# Side-chain edits in an antibody Fv modelled against a Virgibacillus salinus protein

The starting design was an antibody Fv of 238 residues, modelled on a pectate lyase superfamily protein from Virgibacillus salinus, possibly a single domain of it. All structures and outcomes here were computed, and no affinity was measured.

Target: MVVRFCDSNGNDIHEIETQDIIGIISACKGEAVVFPKGHYTYSNHILSFYSKNDDKMSEELIVYLNKS

Starting design: VH: QVQLLESGGKLVKPGGSLRLSCAASGFLFKYRKMIWIRQAPGKGLEWISYISPESDKIIYADSLMGRFTISRDNAKNSLYLQMNSLRTEDTAVYYCAREGHISYYYGKPHNYNPHWGQGTLVTVSS VL: DIVMTQSPLSLPVTPGEPASISCRSSQSVVNSNGDTLLEWYLQKPGQSPQLLIYLVSNRKSGVPDRFSGSGSGTDFTLKISRVEAEDAGVYYCMQDKNNRYTFGGGTKVEIK

In silico complex, binder last:
């Protein structure tokens, strides 16, 4: 599954592919989520399904982060 | 950071062939729909082609049918445009672009994230 | 293909004044999900096009609120409430229904 990390304004920070969704969410709920461009704290997450032109439905986990 | 870097644009003679490349980084390229767009000097934007993530849906602009071939290599995070039987009208800056997708959060669209490369210039001249 | 017709082709504007750009589609740009697939782009001199508005009226993050989009049926409008010098460039409307893209002819906004 694709996991997308977004800031509070909905801007993309990073994305990964993982089979361990629970492990990723648990890690994000720790002290911080750290990227080269900054430190973030977990806010919430959603499971999102998307389609645009009657293509196959795609799914992703969106993790919302606040910049520390 | 999302980046798309086009390359391969150069001067070619009419009737010639040229292959453009687009190197993708900062996102999971294999899941994204990709397009080529061109812009002749001083003119507007013209769509060329679309390719689905697994290359199972490919669409061309009607005016270019049969001369251009879009392809991708997901292992190399690369998009390609093979151009054959080039004409002076094909002179343009060629952009690769990532199509955005529509996601909703509490009934509002968000995370719409198309991205355009910087372009590569193809000149077709005698 | 769906034809996108923009007007005006050229729009000289005094700084601080409003601007309005029209775009008309030759047929519906609504997909099977009910989404109206109409976007607005700005291309500043020497740059790639940048997204301003998607789904008729939604501003891309970081786009100033002086930009607004609206429309009904096949008629769409981009408005700039108070034009600034940095708003100069060529504006394009675009639709991508069924993964077939068409652009309007462009509107060149010049700051007087």

Binder residues carry H: for the heavy chain or L: for the light chain, while target residues have no prefix. Numbering is sequential along each chain.

CDR-H1 lay against the target strands bearing V2 and E15 to E17. CDR-H3 reached across R4, Y50 and Y64 and onto the G10 to D12 loop. The light chain mainly met the loop around K52, which formed salt bridges with L:E39 and L:D96.

## 1. H:K30→I + H:R98→W

H:K30 in CDR-H1 formed a salt bridge with E17, and H:R98 in CDR-H3 formed one with D12. The variant was predicted to bind worse. Isoleucine made no lasting contact, and tryptophan only grazed D12 and E15. Removing both positive partners of these acidic residues probably caused the loss.

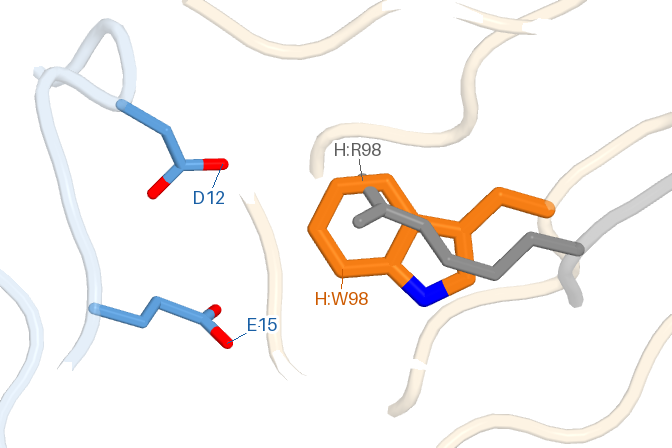
H:R98→W beside D12 and E15, with the old side chain gray, the new one orange and target residues blue. Throughout, dashed lines are the polar contacts of just the one model drawn; the text follows the consensus of the predictions, so the two can differ.

## 2. H:L28→F + H:H101→W

H:L28 in CDR-H1 packed against V2, E15, I16 and E17, with a backbone hydrogen bond to E15. H:H101 in CDR-H3 rested on Y50. The predicted outcome was a loss of affinity. Phenylalanine kept leucine's contacts, and tryptophan hydrogen-bonded to Y50 and reached E60. However, the H:Y105–N44 and H:N111–Y64 hydrogen bonds disappeared, so CDR-H3 may have shifted.

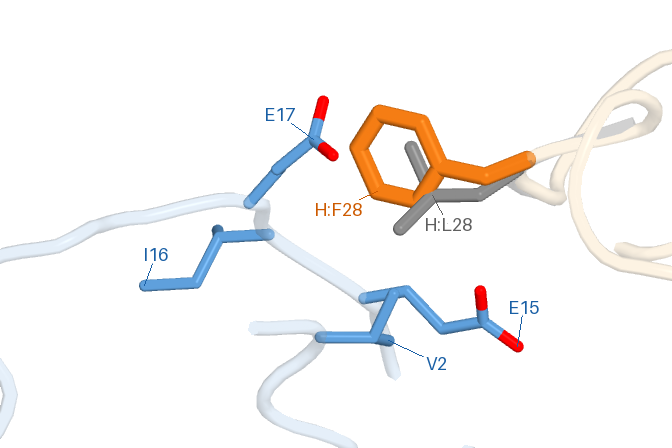
H:L28→F with V2, E15, I16 and E17.

## 3. H:N113→Y + L:N98→D

H:N113 in CDR-H3 hydrogen-bonded to D12, and L:N98 in CDR-L3 bonded through its backbone to N53. Modelling flagged an affinity loss. Tyrosine lay against R4, C6 and D12 without the hydrogen bond, while aspartate kept the backbone link. The lost bond or the added negative charge near an acidic loop could have been responsible.

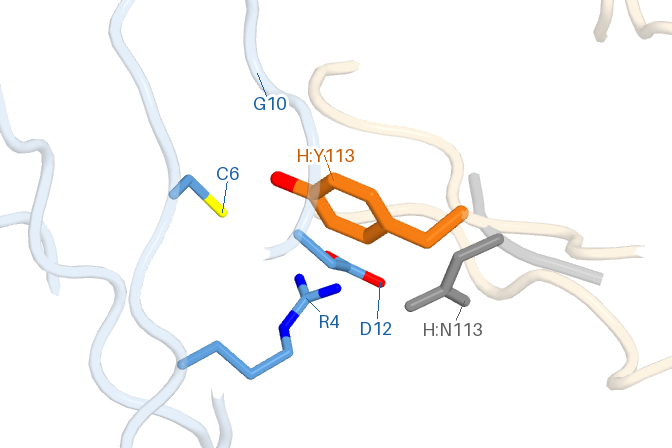
H:N113→Y with R4, C6, G10 and D12.

## 4. H:Y104→V + L:N99→G

H:Y104 in CDR-H3 only brushed I46 and S48, and L:N99 in CDR-L3 packed against N53. The variant was predicted to bind about equally well. Both smaller residues made only glancing contacts, and the H:Y105–N44 bond was lost. Neither the original side chains nor that bond appeared essential.

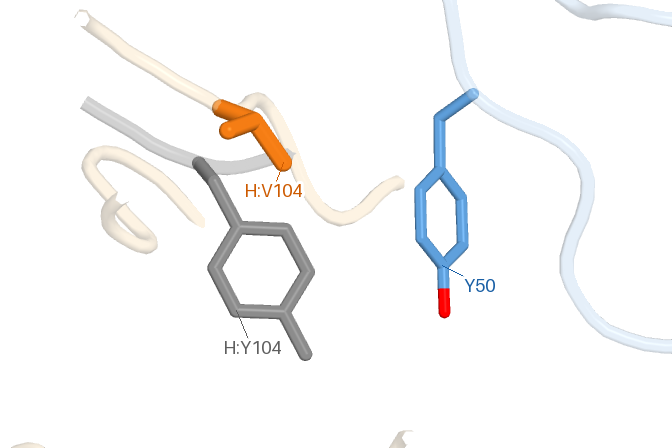
H:Y104→V near Y50.

## 5. H:L28→S + H:N111→D

H:L28 covered the patch around V2 and I16, while H:N111 in CDR-H3 hydrogen-bonded to R4, G10 and Y64. Predicted affinity fell. Serine kept the backbone bond to E15 but lost the packing, and aspartate traded asparagine's bonds for a salt bridge with R4. The new charge pair apparently could not offset these losses.

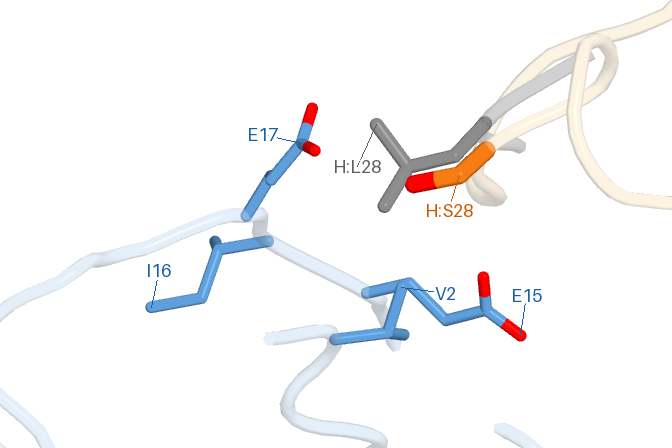
H:L28→S with V2, E15, I16 and E17.

## 6. H:H101→L + L:N99→Q

H:H101 sat against Y50, and L:N99 against N53. The model pointed to weaker binding. Both replacements kept those contacts, but H:Y105 lost its bond to N44, and H:N111 lost its bond to Y64 while gaining one to R4. These shifts did not clearly explain the result or implicate either edit.

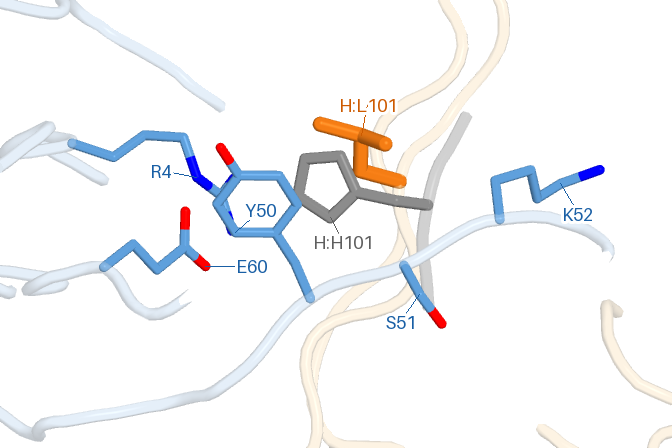
H:H101→L with R4, Y50, S51, K52 and E60.

## 7. H:N113→H

H:N113 was hydrogen-bonded to D12. The variant was expected to bind about as well as the best design so far, still the starting one. Histidine packed against D12 and bonded to the G10 backbone, while the H:R98–D12 salt bridge disappeared. The gains and losses may have cancelled.

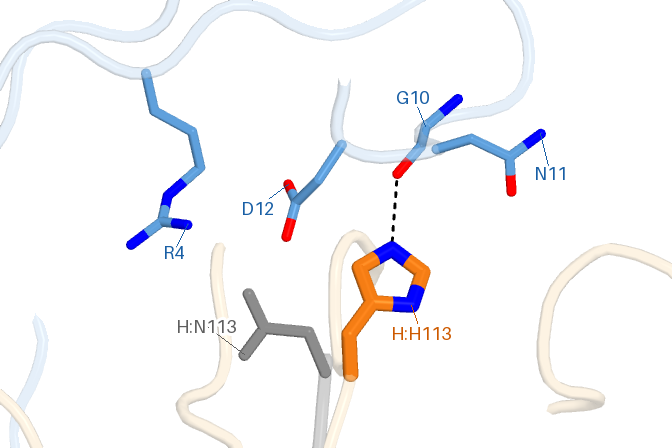
H:N113→H with R4, G10, N11 and D12.

## 8. H:I102→P + L:N98→H

H:I102 in CDR-H3 packed against K52, and L:N98 made its backbone bond to N53. The predicted outcome was a gain of affinity, and both edits were carried forward. Proline lay against Y50, while histidine preserved the N53 bond. Proline's ring suits an aromatic face and may have steadied the loop, although the two edits could not be separated here.

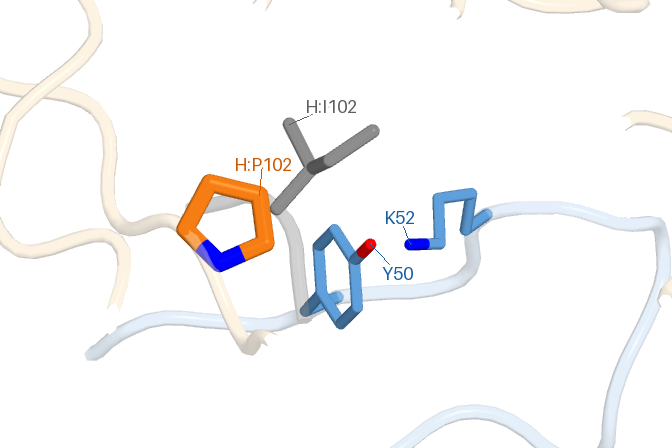
H:I102→P with Y50 and K52.

## 9. H:H101→W + H:P102→H

In the best design so far, both residues touched Y50, and H:H101 also hydrogen-bonded to E60. Modelling flagged essentially no change in affinity. Tryptophan packed against Y50 and E60, and histidine both touched and hydrogen-bonded to Y50. This coverage may have offset the loss of the H:K57–D55 salt bridge and the H:Y112–K52 hydrogen bond.

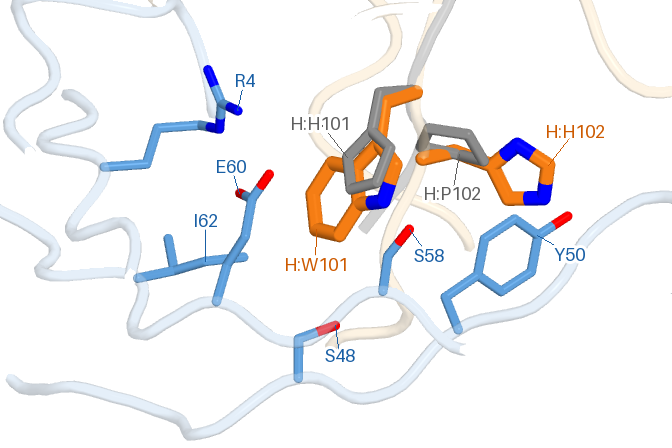
H:H101→W + H:P102→H with R4, S48, Y50, S58, E60 and I62.

## 10. H:H101→L + H:Y106→N

H:H101 contacted Y50 and E60, whereas H:Y106, also in CDR-H3, had no persistent target contact. The variant was predicted to bind better, and both edits were kept. Leucine made a backbone hydrogen bond to R4, and asparagine stayed clear of the target. L:N99 gained a bond to D55, while H:H110 lost one to Y64. The same leucine had been part of the unfavorable pair in trial 6, so the gain probably depended on the accompanying edit or the altered loop.

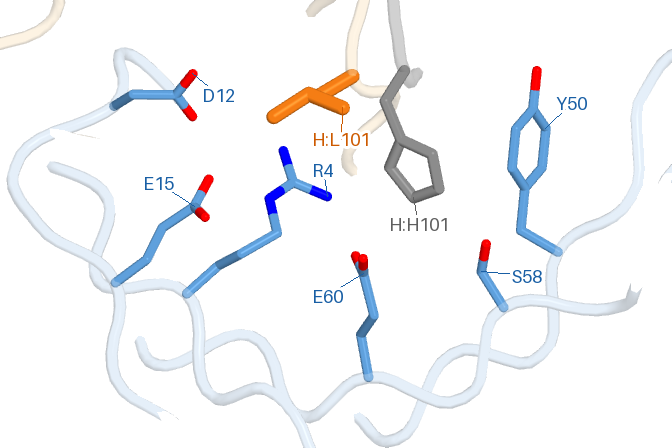
H:H101→L with R4, D12, E15, Y50, S58 and E60.

## 11. H:P102→K + H:Y104→F

H:P102 now packed against Y50 and made a backbone hydrogen bond to R4, while the H:Y104 backbone bonded to Y64. The predicted outcome was a loss of affinity. Lysine still touched Y50 and phenylalanine skimmed I46, but both bonds were gone. Because these were backbone bonds, a change in loop shape seemed likely.

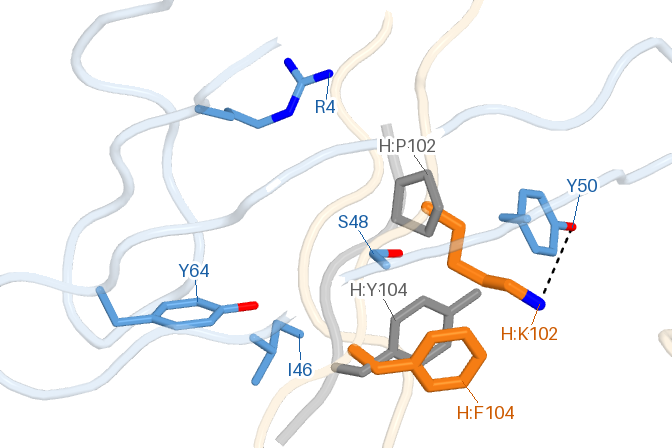
H:P102→K + H:Y104→F with R4, I46, S48, Y50 and Y64.

## 12. H:P102→A

This edit changed only the proline that contacted Y50 and R4. The model indicated weaker binding. Alanine still reached Y50 but lost the backbone bond to R4, and L:N31 lost its bond to the K52 backbone. Proline may have positioned the loop in a way that alanine could not, although trial 9 had tolerated histidine here alongside a neighboring tryptophan.

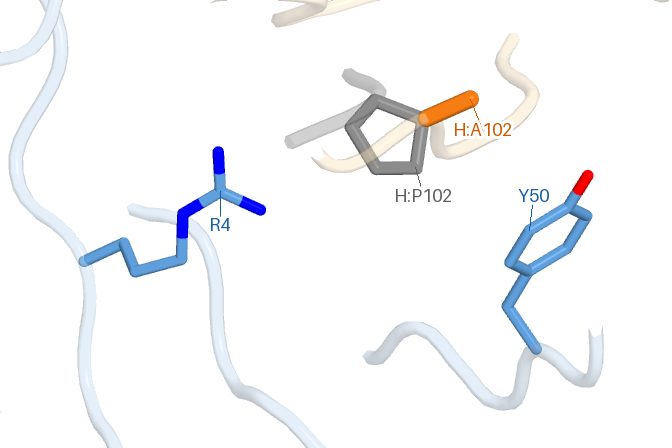
H:P102→A with R4 and Y50.

## 13. H:L28→V + H:K33→A

H:L28 packed on the V2 and E15 to E17 patch, and H:K33 in CDR-H1 formed a salt bridge with D55. The variant was predicted to bind about equally well. Valine retained leucine's contacts, while alanine lost touch with the target. The salt bridge seemed dispensable, perhaps because D55 had other partners or because a new backbone bond from H:G100 to K52 compensated.

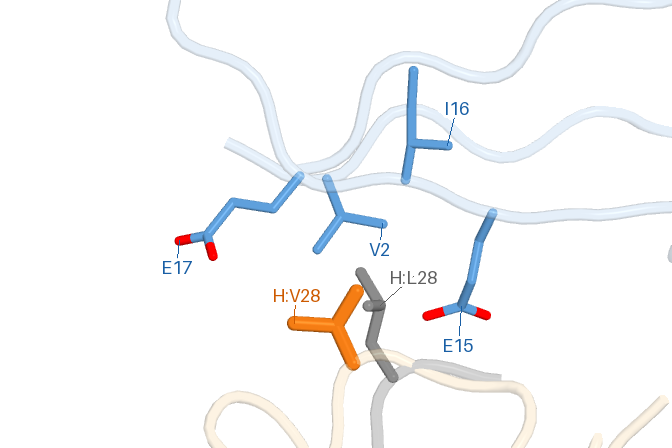
H:L28→V with V2, E15, I16 and E17.

## 14. L:K60→S + L:H98→N

L:K60 in CDR-L2 made slight contact with N11, and L:H98 bonded through its backbone to N53. Predicted affinity dropped. Serine had no stable contact, and the restored asparagine kept the N53 bond. The contacts offered little explanation, and either edit could have been responsible.

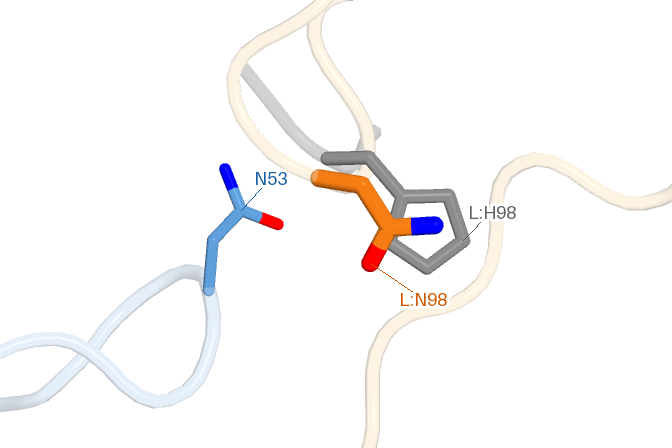
L:H98→N beside N53.

## 15. H:L28→F

H:L28, which lay against V2, E15, I16 and E17, was now changed alone. Modelling flagged no clear change in affinity. Phenylalanine reproduced the packing and the E15 backbone bond. As with valine, this suggested a patch that accepts nonpolar side chains of different sizes, and it made phenylalanine a less likely cause of the loss in trial 2.

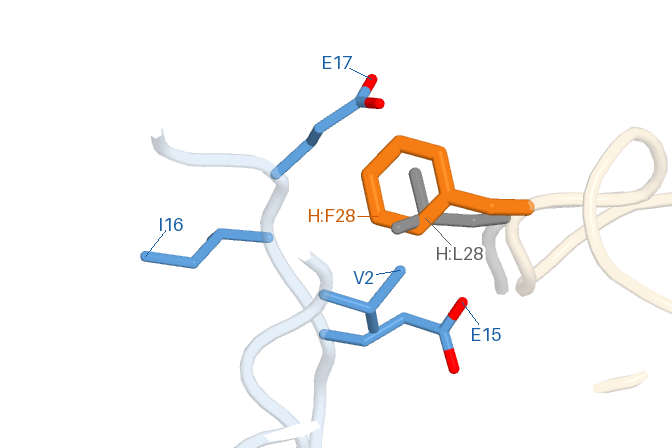
H:L28→F against V2, E15, I16 and E17.

## 16. H:S103→T

H:S103 in CDR-H3 lay at the edge of contact with R4, G10, I62 and Y64. The variant was expected to bind about the same, and the edit was not kept. Threonine packed against G10, so its extra methyl group apparently fitted but added little.

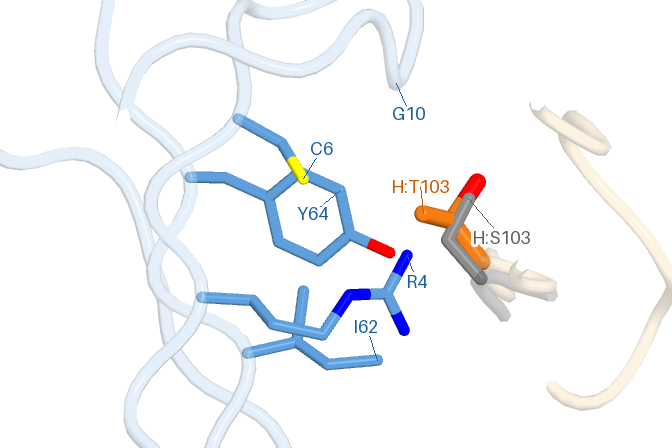
H:S103→T with R4, C6, G10, I62 and Y64.

## 17. H:H110→I

H:H110 in CDR-H3 hydrogen-bonded to the S8 backbone and packed against N9 and Y64. The predicted outcome was a gain of affinity, and the edit was kept. Isoleucine gave up the bond and settled against G10 and Y64, while H:S103 gained a hydrogen bond to R4. A branched nonpolar side chain probably suited the surface formed by the glycine and the tyrosine ring better than histidine did.

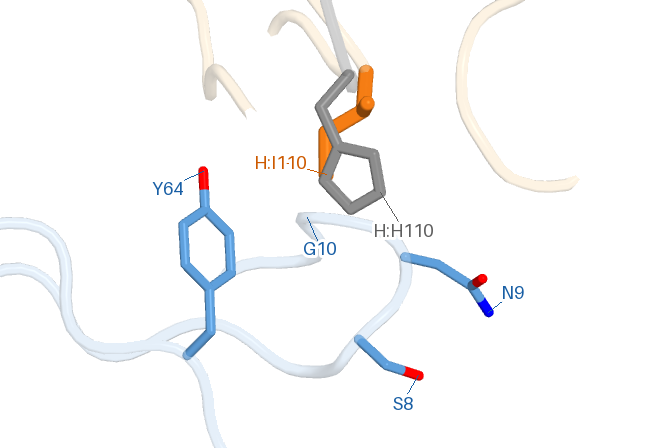
H:H110→I with S8, N9, G10 and Y64.

## What the predictions favor on this target

The best design overall carried H:H101→L + H:I102→P + H:Y106→N + H:H110→I + L:N98→H. It was predicted to bind far better than the starting design, with a confidently modelled interface.

Final design: VH: QVQLLESGGKLVKPGGSLRLSCAASGFLFKYRKMIWIRQAPGKGLEWISYISPESDKIIYADSLMGRFTISRDNAKNSLYLQMNSLRTEDTAVYYCAREGLPSYYNGKPINYNPHWGQGTLVTVSS VL: DIVMTQSPLSLPVTPGEPASISCRSSQSVVNSNGDTLLEWYLQKPGQSPQLLIYLVSNRKSGVPDRFSGSGSGTDFTLKISRVEAEDAGVYYCMQDKHNRYTFGGGTKVEIK

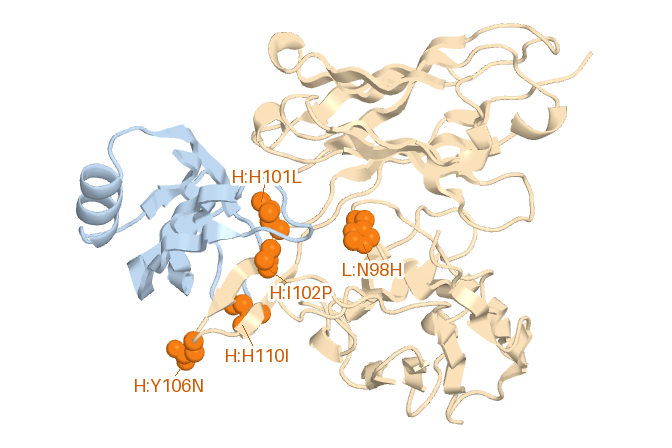
The whole final complex, with the target pale blue, the binder pale orange and side chains that differ from the start as orange spheres.

The predictions favored nonpolar CDR-H3 side chains against the target's tyrosines: isoleucine at H:110 on G10 and Y64, and proline at H:102 on Y50. These two had the support of single edits. Leucine at H:101, also on Y50 in the final model, asparagine at H:106 and histidine at L:98 were favored only within pairs. At H:28, leucine, valine and phenylalanine all suited the patch around V2 and I16.

Polar contacts surrounded this packing. The final model paired H:K30 with E17, H:R98 with D12 and L:D96 with K52, and kept H:N111 and H:N113 hydrogen-bonded to the G10 to D12 loop. The H:K33 salt bridge appeared less important.

The predictions argued against alanine at H:102 and against making both H:30 and H:98 hydrophobic. Serine at H:28, lysine at H:102, tyrosine at H:113 and aspartate at H:111 or L:98 also warranted caution, although each was tried only within an unfavorable pair.